# Minibinder variants against a Sphingomonadales integron protein

The target is Integron, from Sphingomonadales.

Target sequence: MRISGCSSLLFLALAASLSGSLSAHPVEEPVRAPMVGLEGPASDACPGIGRVNGLEPRKGDLLRVRAEANEVAEVTDELAVSTLVWLCEADEDWQGIVYPKGEFQELGDCRVSSSLAEPEPYVGPCQFGWVQAKYVELVAG

Starting binder: PPTPEQRAEYDRIIDALTAYILEVIRQLQELSKRGGPLSEPLMRSLMEAYNAAHRLRRAVRRLRAQ

Modelled complex:
Amino acid sequence: MRISGCSSLLFLALAASLSGSLSAHPVEEPVRAPMVGLEGPASDACPGIGRVNGLEPRKGDLLRVRAEANEVAEVTDELAVSTLVWLCEADEDWQGIVYPKGEFQELGDCRVSSSLAEPEPYVGPCQFGWVQAKYVELVAG
Amino acid sequence: PPTPEQRAEYDRIIDALTAYILEVIRQLQELSKRGGPLSEPLMRSLMEAYNAAHRLRRAVRRLRAQ
Repeated sequence: MRISGCSSLLFLALAASLSGSLSAHPVEEPVRAPMVGLEGPASDACPGIGRVNGLEPRKGDLLRVRAEANEVAEVTDELAVSTLVWLCEADEDWQGIVYPKGEFQELGDCRVSSSLAEPEPYVGPCQFGWVQAKYVELVAG
Repeated sequence: PPTPEQRAEYDRIIDALTAYILEVIRQLQELSKRGGPLSEPLMRSLMEAYNAAHRLRRAVRRLRAQ
């Protein structure tokens, strides 16, 4: 029940002063990692590289990355035009992506340019999330 | 089916192509950060190199798996 989840804001009134950092209770599924390995063991775990496109960079427009494949999911990151990302699971109008975190991580560090025996949710050192597919252009793969 | 020796050679080829692919990806990432009109022809060439190496590695993986 969402109301029950919301009423856990009142979960132990004495915990309200702790600012919820440790009272972030049962993990809801606010984050859905894209599946990798969907094209089988002869293919890479994420089969393509995309480029963020279709935005107005002079207006400061950024592509919102979301925790789930929908418009109401939490925005977890913002990407500039021309950012390169791995293209992993697709879900209708949404594209699951994996991409480097910070200036020292590279696309090759994400461990999705190798094969997997079985599909699995992404588990690795890079960032992941979901973007509207119309803003990601396949550039390689 | 491939012999153990053939699989070892395929593994060496796969490893060499993987190292090449990772370097191409690194260069693509650097060019995309810089941007500009001089970067686009180089990015297109690197995308083509990635695609060719990726197709070859996939083919070798399939030969290895027979």

All structures and binding effects described here are computed, and none has been measured.

## The two helices and their partners

The first candidate makes two changes in helix 2, Y50F and R61T. In the starting binder, Tyr50 rests against target Ile49 and Ala140, while Arg61 touches target Ala42 and forms a salt bridge with Asp44. When the pair is introduced, predicted binding is weakened. No reliable bound arrangement emerges, so the loss of either the hydroxyl or the positive charge could be responsible. The starting binder remains the parent, the design on which further changes are made.

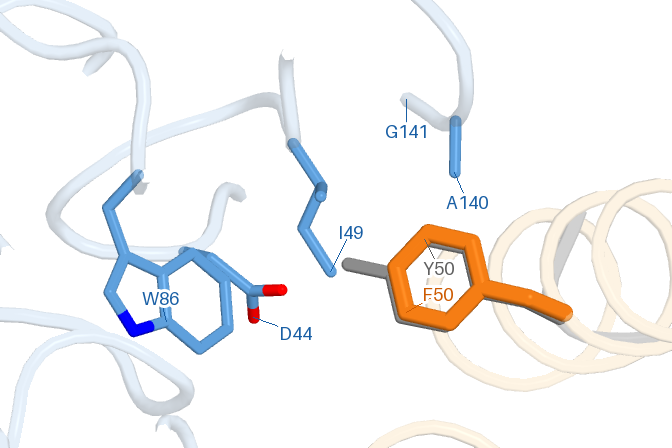
Y50F near target Asp44, Ile49, Trp86 and Ala140, with the old side chain gray, the new one orange and target residues blue. The close-ups each come from a single predicted structure, whose polar contacts are dashed; a bond that most other predictions lack is treated as absent in the text.

I25V and S32A both fall in helix 1. Ile25 contacts target Ile49, Trp86 and Leu107, and Ser32 touches target Leu84 and hydrogen-bonds to the Ser82 backbone. Together the changes are expected to improve binding greatly, and this candidate becomes the parent. Val25 keeps Trp86 and Leu107, while Ala32 keeps Leu84 without the hydrogen bond. Smaller nonpolar side chains may let the helix settle better on this hydrophobic patch, though neither change is tested alone.

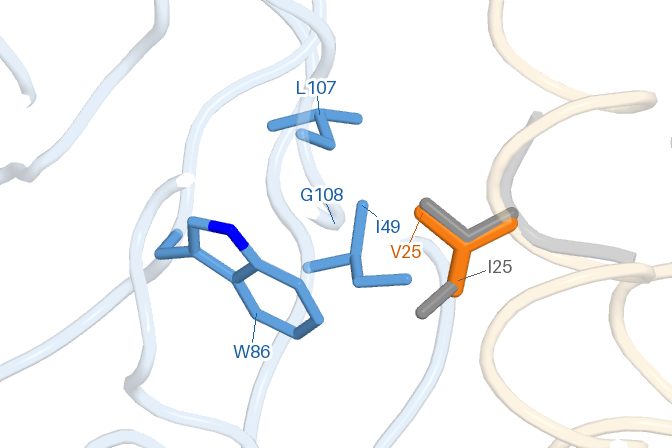
I25V beside target Ile49, Trp86, Leu107 and Gly108.

The next candidate carries H54M and R61H. His54 only grazes target Asp44 and Pro47, whereas Arg61 pairs with Asp44, lies against target Ala42 and hydrogen-bonds to its backbone. Computed affinity turns out much lower. Met54 remains marginal, His61 has no lasting contact, and binder Arg57 and Arg58 lose their links to target Ser113 and Ala42, respectively. Histidine, shorter and mostly uncharged, probably cannot hold this loop as arginine does.

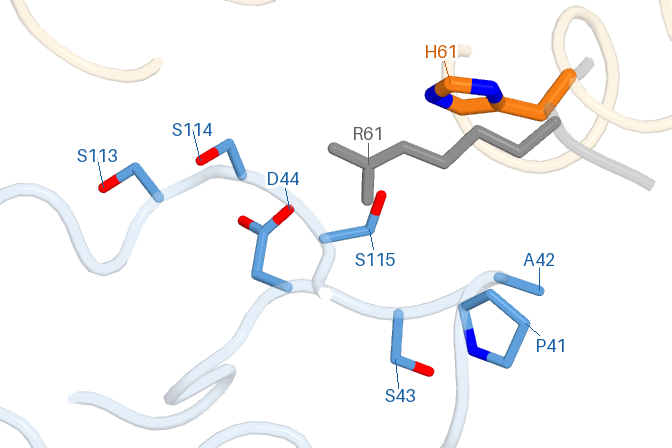
R61H facing target Pro41 to Asp44 and Ser113 to Ser115.

Q29R and H54R put an arginine on each helix. Gln29 touches target Glu106 and Leu107 and hydrogen-bonds to the latter's backbone, while His54 lies at the fringe of target Asp44 and Pro47. Introducing both is predicted to lower binding sharply. The binder has no dependable placement, leaving the cause unclear, but nearby acidic residues appear to be no guarantee that arginine will fit.

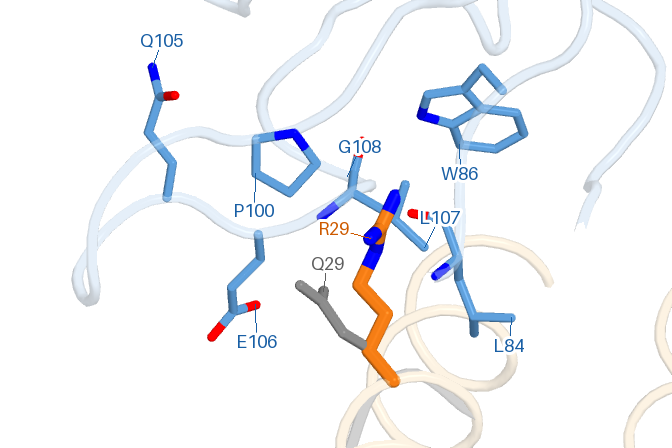
Q29R, with the variant laid onto the parent's pose, near target Leu84, Trp86, Glu106 and Leu107.

## Charged contacts around the interface

R26Q and E40A replace Arg26, which lies against target Glu106, and the binder's loop residue Glu40, which forms a salt bridge with target Arg51. When they enter the parent, modelled binding is greatly weakened. The complex is too uncertain to show new contacts. Each change removes a charge next to an opposite one, so lost electrostatic attraction is plausible.

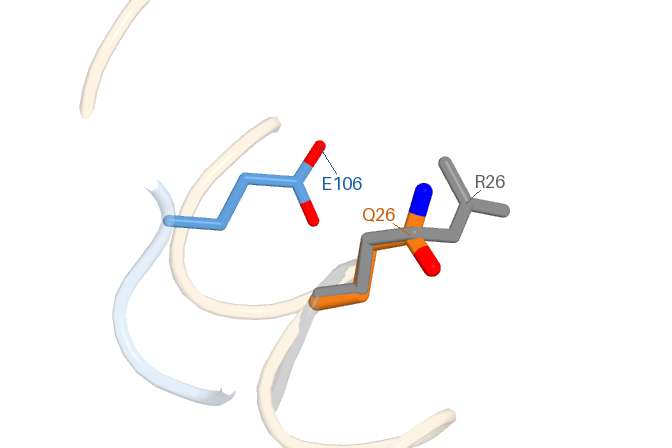
R26Q next to target Glu106.

Another candidate combines R26Q with R62H. In the parent, Arg26 meets target Glu106 and Arg62 meets target Ala42. This pair is expected to weaken binding severely, again without a trustworthy bound structure. Suspicion falls on R26Q because it is shared with the previous candidate, but its companions could each be harmful too.

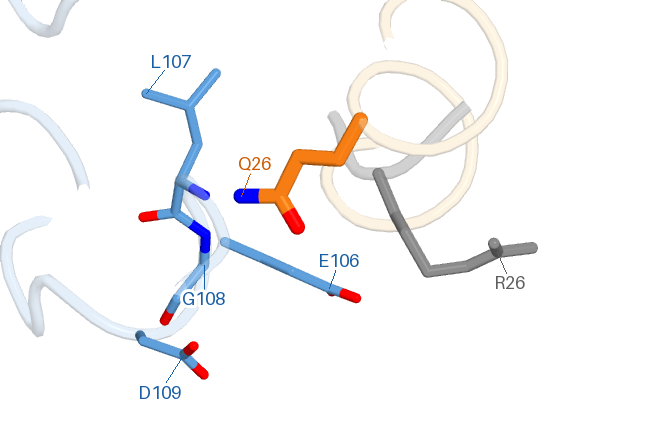
R26Q, with the variant overlaid on the parent's pose, alongside target Glu106 to Asp109.

Y50F and R61K are both chemically conservative. In this parent, Tyr50 hydrogen-bonds to the target's Pro47 backbone as well as touching Ile49 and Ala140, and Arg61 holds target Ala42 and Asp44. Predicted affinity turns out far lower, and no convincing binding mode appears. Since an aromatic ring and a positive charge both survive, the tyrosine hydroxyl, arginine's branched hydrogen-bonding tip, or both probably matter.

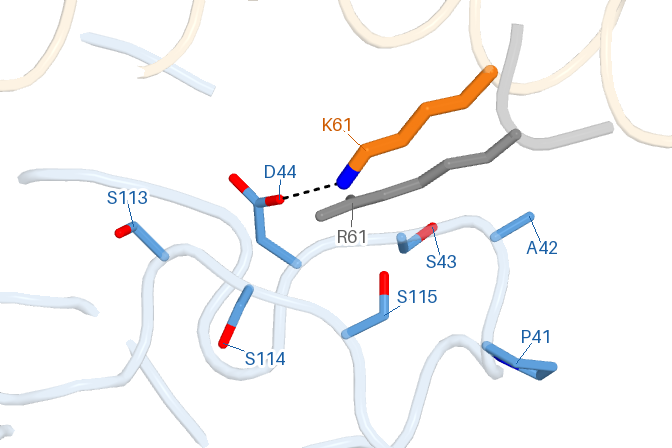
R61K near target Ala42, Ser43, Asp44 and Ser113 to Ser115.

## The target's C-terminus and strands

L22A and N51D alter Leu22, which brushes target Gly108 and Ser113, and Asn51, which touches target Ala140 and hydrogen-bonds to the Gly141 backbone. Introducing them is predicted to lower binding. Ala22 makes no stable contact, and Asp51 keeps the hydrogen bond but loses Ala140. Reduced packing at either site may account for the decline.

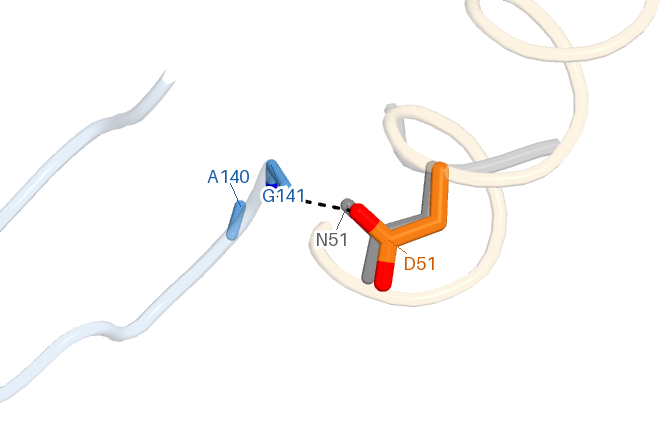
N51D beside target Ala140 and Gly141.

A32M comes with N51S. Ala32 sits on target Leu84, and Asn51 meets target Ala140 and Gly141. With both changes in the parent, computed binding is much weaker. Met32 spreads across target Arg51, Ser82 and Leu84, while Ser51 retains only the bond to Gly141. Binder Tyr50 gains contact with Gly141, but binder Glu40 loses its salt bridge. The long methionine may disturb the area around target Arg51, or serine may pack too little.

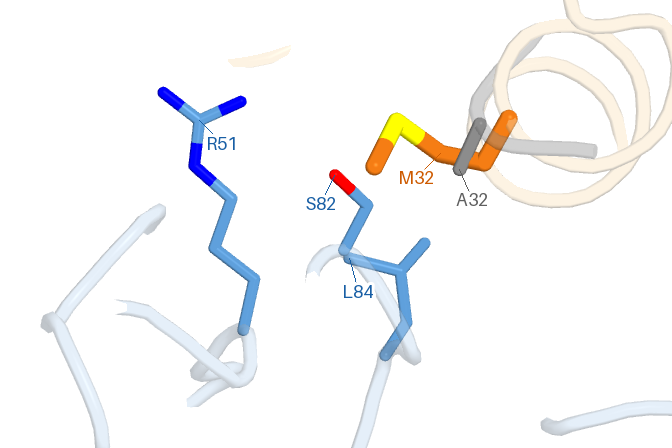
A32M against target Arg51, Ser82 and Leu84.

## Helix 2 and the target loop around Asp44

E40I and R58G replace Glu40, the partner of target Arg51, and Arg58, which leans on target Ala42. They are expected to weaken binding substantially. The binder cannot be placed with any certainty. Besides removing both contacting side chains, the changes put glycine inside helix 2, which could make that helix less stable.

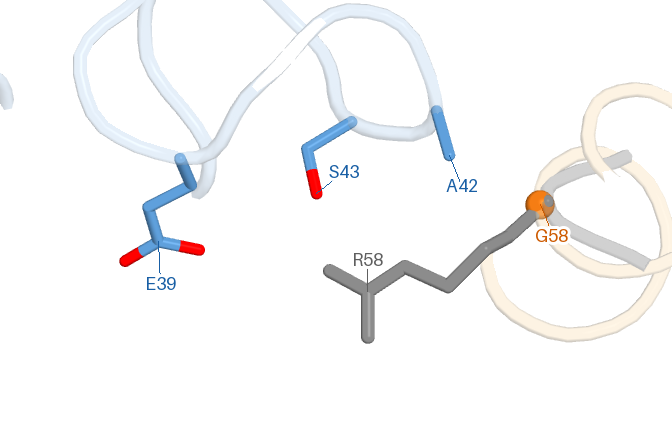
R58G near target Glu39, Ala42 and Ser43.

R57K and A65M both lie on helix 2. Arg57 forms a salt bridge with target Asp44 and a hydrogen bond to the Ser113 backbone, while Ala65 has no consistent partner. Modelled affinity turns out much higher, making this candidate the parent. Lys57 preserves both interactions, and Met65 reaches target Pro41 and Ala42. Binder Leu22, Tyr50 and Arg58 gain target Trp86, Gly141 and Ser43, respectively, while binder Val25, Glu40 and Asn51 let go of target Trp86, Arg51 and Ala140. The added nonpolar contact at the helix end is a likely contributor, although lysine may share the credit.

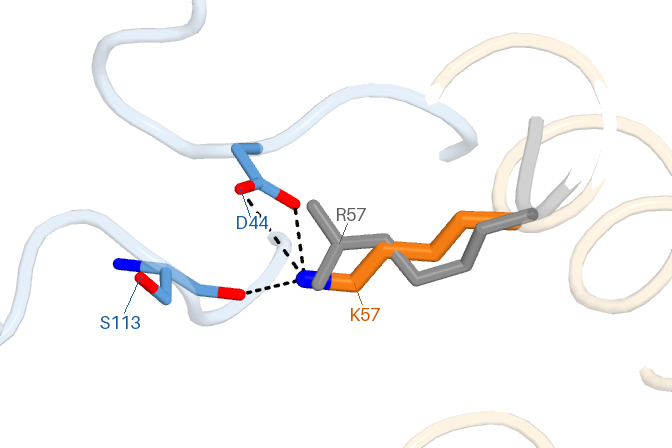
R57K with target Asp44 and Ser113.

M47L and R61W follow. Met47 touches target Val139. Arg61 now hydrogen-bonds to the target backbone at Ala42, Ser43 and Ser113, contacts Ala42 and Ser115, and pairs with Asp44. Introducing the two changes is predicted to lower binding. Leu47 touches target Val139 and Ala140, Trp61 lies on target Pro41 and Ala42, and packing shifts elsewhere. The new nonpolar contacts seem not to repay the loss of arginine's polar network.

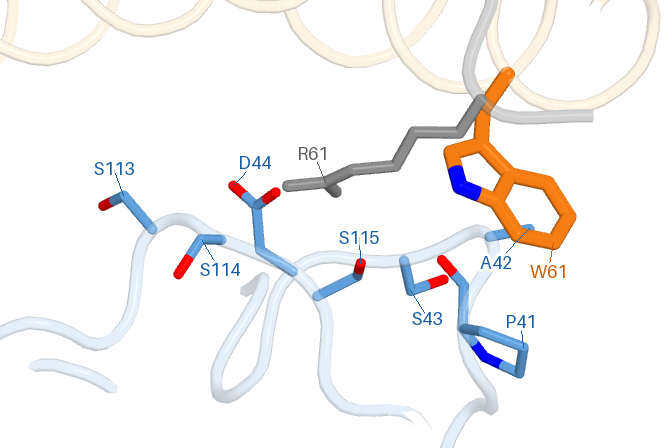
R61W beside target Pro41 to Asp44 and Ser113 to Ser115.

K57Y and R58F make neighboring positions aromatic. Lys57 bonds to target Asp44 and Ser113, and Arg58 rests on target Ala42 and Ser43. When both are introduced, predicted binding is greatly weakened. The binder adopts a different pose, with Tyr57 skimming target Ala80 and Phe58 against target Gly102 and Glu103. Losing both positive charges near Asp44 probably makes the original site less favorable.

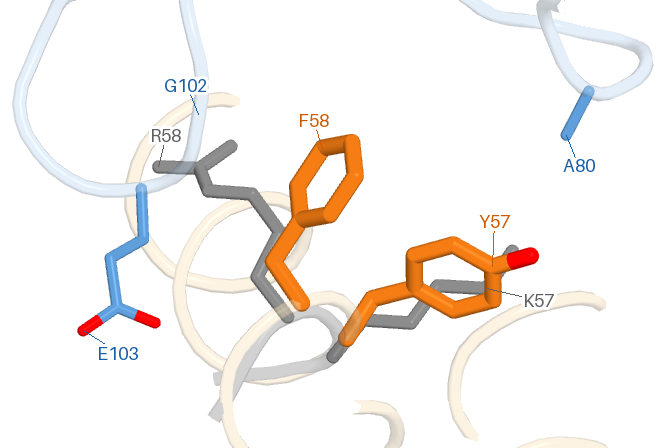
K57Y and R58F near target Ala80, Gly102 and Glu103, with the parent laid onto the new pose.

## Along the contact faces of both helices

L28I and N51E change Leu28, in faint contact with target Leu84, and Asn51, which hydrogen-bonds to the target's Gly141 backbone. They are expected to leave binding about as it is, and the parent is retained. Ile28 grazes target Leu84 and Val139, and Glu51 only brushes target Ala140 and Gly141. The hydrogen bond therefore looks dispensable here, unless the two changes offset each other.

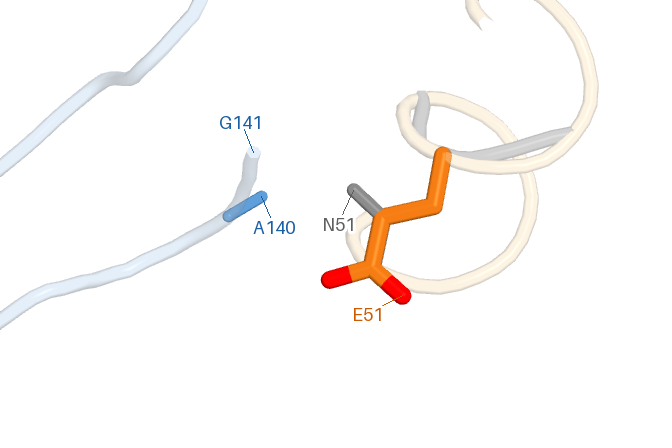
N51E next to target Ala140 and Gly141.

H54F is paired with R61K. His54 now rests on target Asp44, and Arg61 links the target loops carrying Asp44 and Ser113. Computed affinity turns out far lower. Phe54 touches target Asp44 and Pro47. Lys61 keeps the salt bridge and the bond to target Ser43 and adds one to Ser115, but loses the backbone bonds to Ala42 and Ser113. Those losses, or a nonpolar ring against the charged Asp44, may outweigh contacts regained elsewhere, including the binder's Glu40 salt bridge.

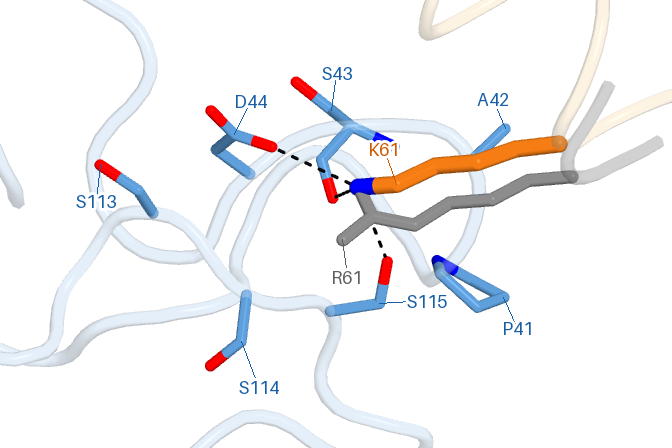
R61K among target Ala42, Ser43, Asp44, Ser113 and Ser115.

R26K and Q29S shorten Arg26, which contacts target Glu106, and Gln29, which now contacts target Leu84. Introducing them is predicted to leave binding essentially intact, and neither is carried forward. Lys26 just reaches Glu106, and Ser29 lightly touches target Leu84 and Leu107. Binder Val25, Glu40 and Asn51 recover target Trp86, Arg51 and Ala140, respectively, which may compensate. Keeping a positive charge at position 26 may also help.

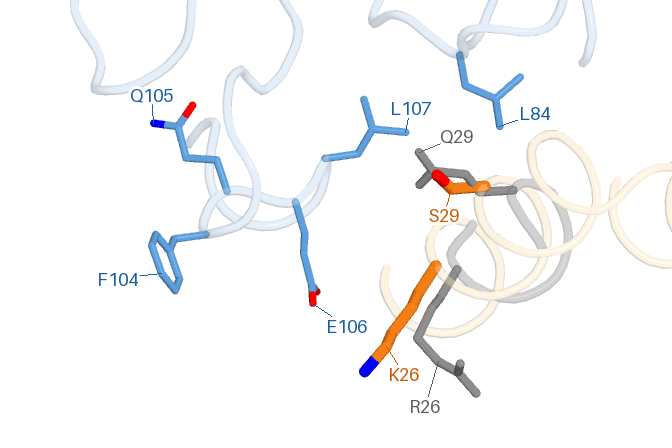
R26K and Q29S near target Leu84, Glu106 and Leu107.

A32I and G36A change Ala32, which sits on target Leu84, and Gly36, a loop residue with no persistent target contact. When they are introduced, modelled binding is improved, and the candidate becomes the parent. Ile32 covers target Ser82 and Leu84. Ala36 still has no steady partner, but nearby binder Leu38 gains target Arg51 and Glu137. Compact, branched isoleucine may fit where the longer methionine does not, and alanine may stiffen the loop in a useful shape.

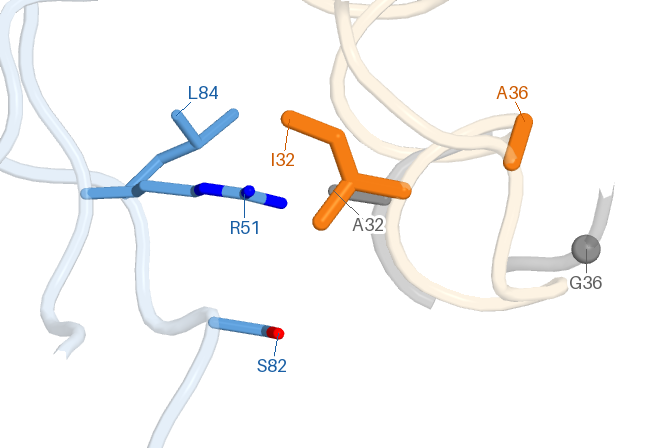
A32I and G36A with target Arg51, Ser82 and Leu84.

## What the target wants from a binder

The best design overall carries I25V, A32I (serine in the starting binder), G36A, R57K and A65M. It is predicted to bind far better than the start, and its interface is modelled with confidence.

Final binder: PPTPEQRAEYDRIIDALTAYILEVVRQLQELIKRGAPLSEPLMRSLMEAYNAAHRLKRAVRRLRMQ

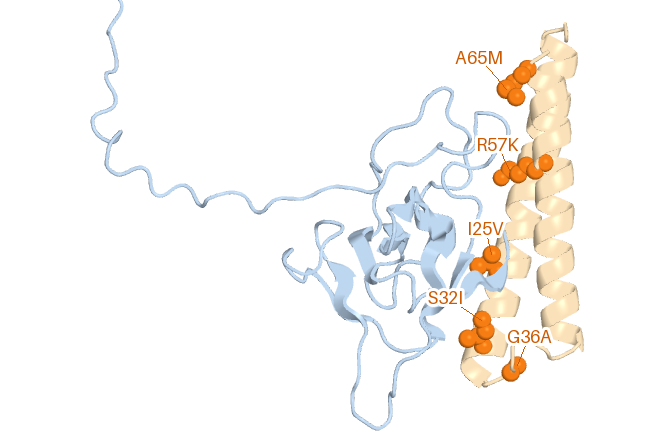
The whole final complex, with the target pale blue, the binder pale orange and side chains that differ from the start as orange spheres.

The predictions favor a positively charged stretch of helix 2 facing target Asp44. Binder Arg61 appears central, joining a salt bridge to backbone hydrogen bonds on two target loops. Every candidate that replaces it fares worse, even with lysine, though always alongside a second change. Position 57 accepts lysine or arginine, and Arg58, Arg62 and Met65 cover the target's Pro41 to Ser43 stretch.

Against the target's hydrophobic Ile49, Leu84, Trp86, Leu107 and Val139, the predictions favor aliphatic side chains: binder Leu22, Val25, Leu28, Ile32, Leu38 and Met47. Tyr50 supplies both a ring for packing and a hydroxyl for the target's Pro47 backbone. Binder position 26 seems to prefer a positive charge near target Glu106, while positions 28, 29 and 51 tolerate some changes.

Judging from paired changes, the choices to avoid in the binder are replacing Arg61, removing the Tyr50 hydroxyl, neutralizing position 26, and placing aromatics at 57 and 58 or glycine at 58. Candidates with arginine at 29, methionine at 32 or a substitute for His54 are also predicted to bind much more weakly.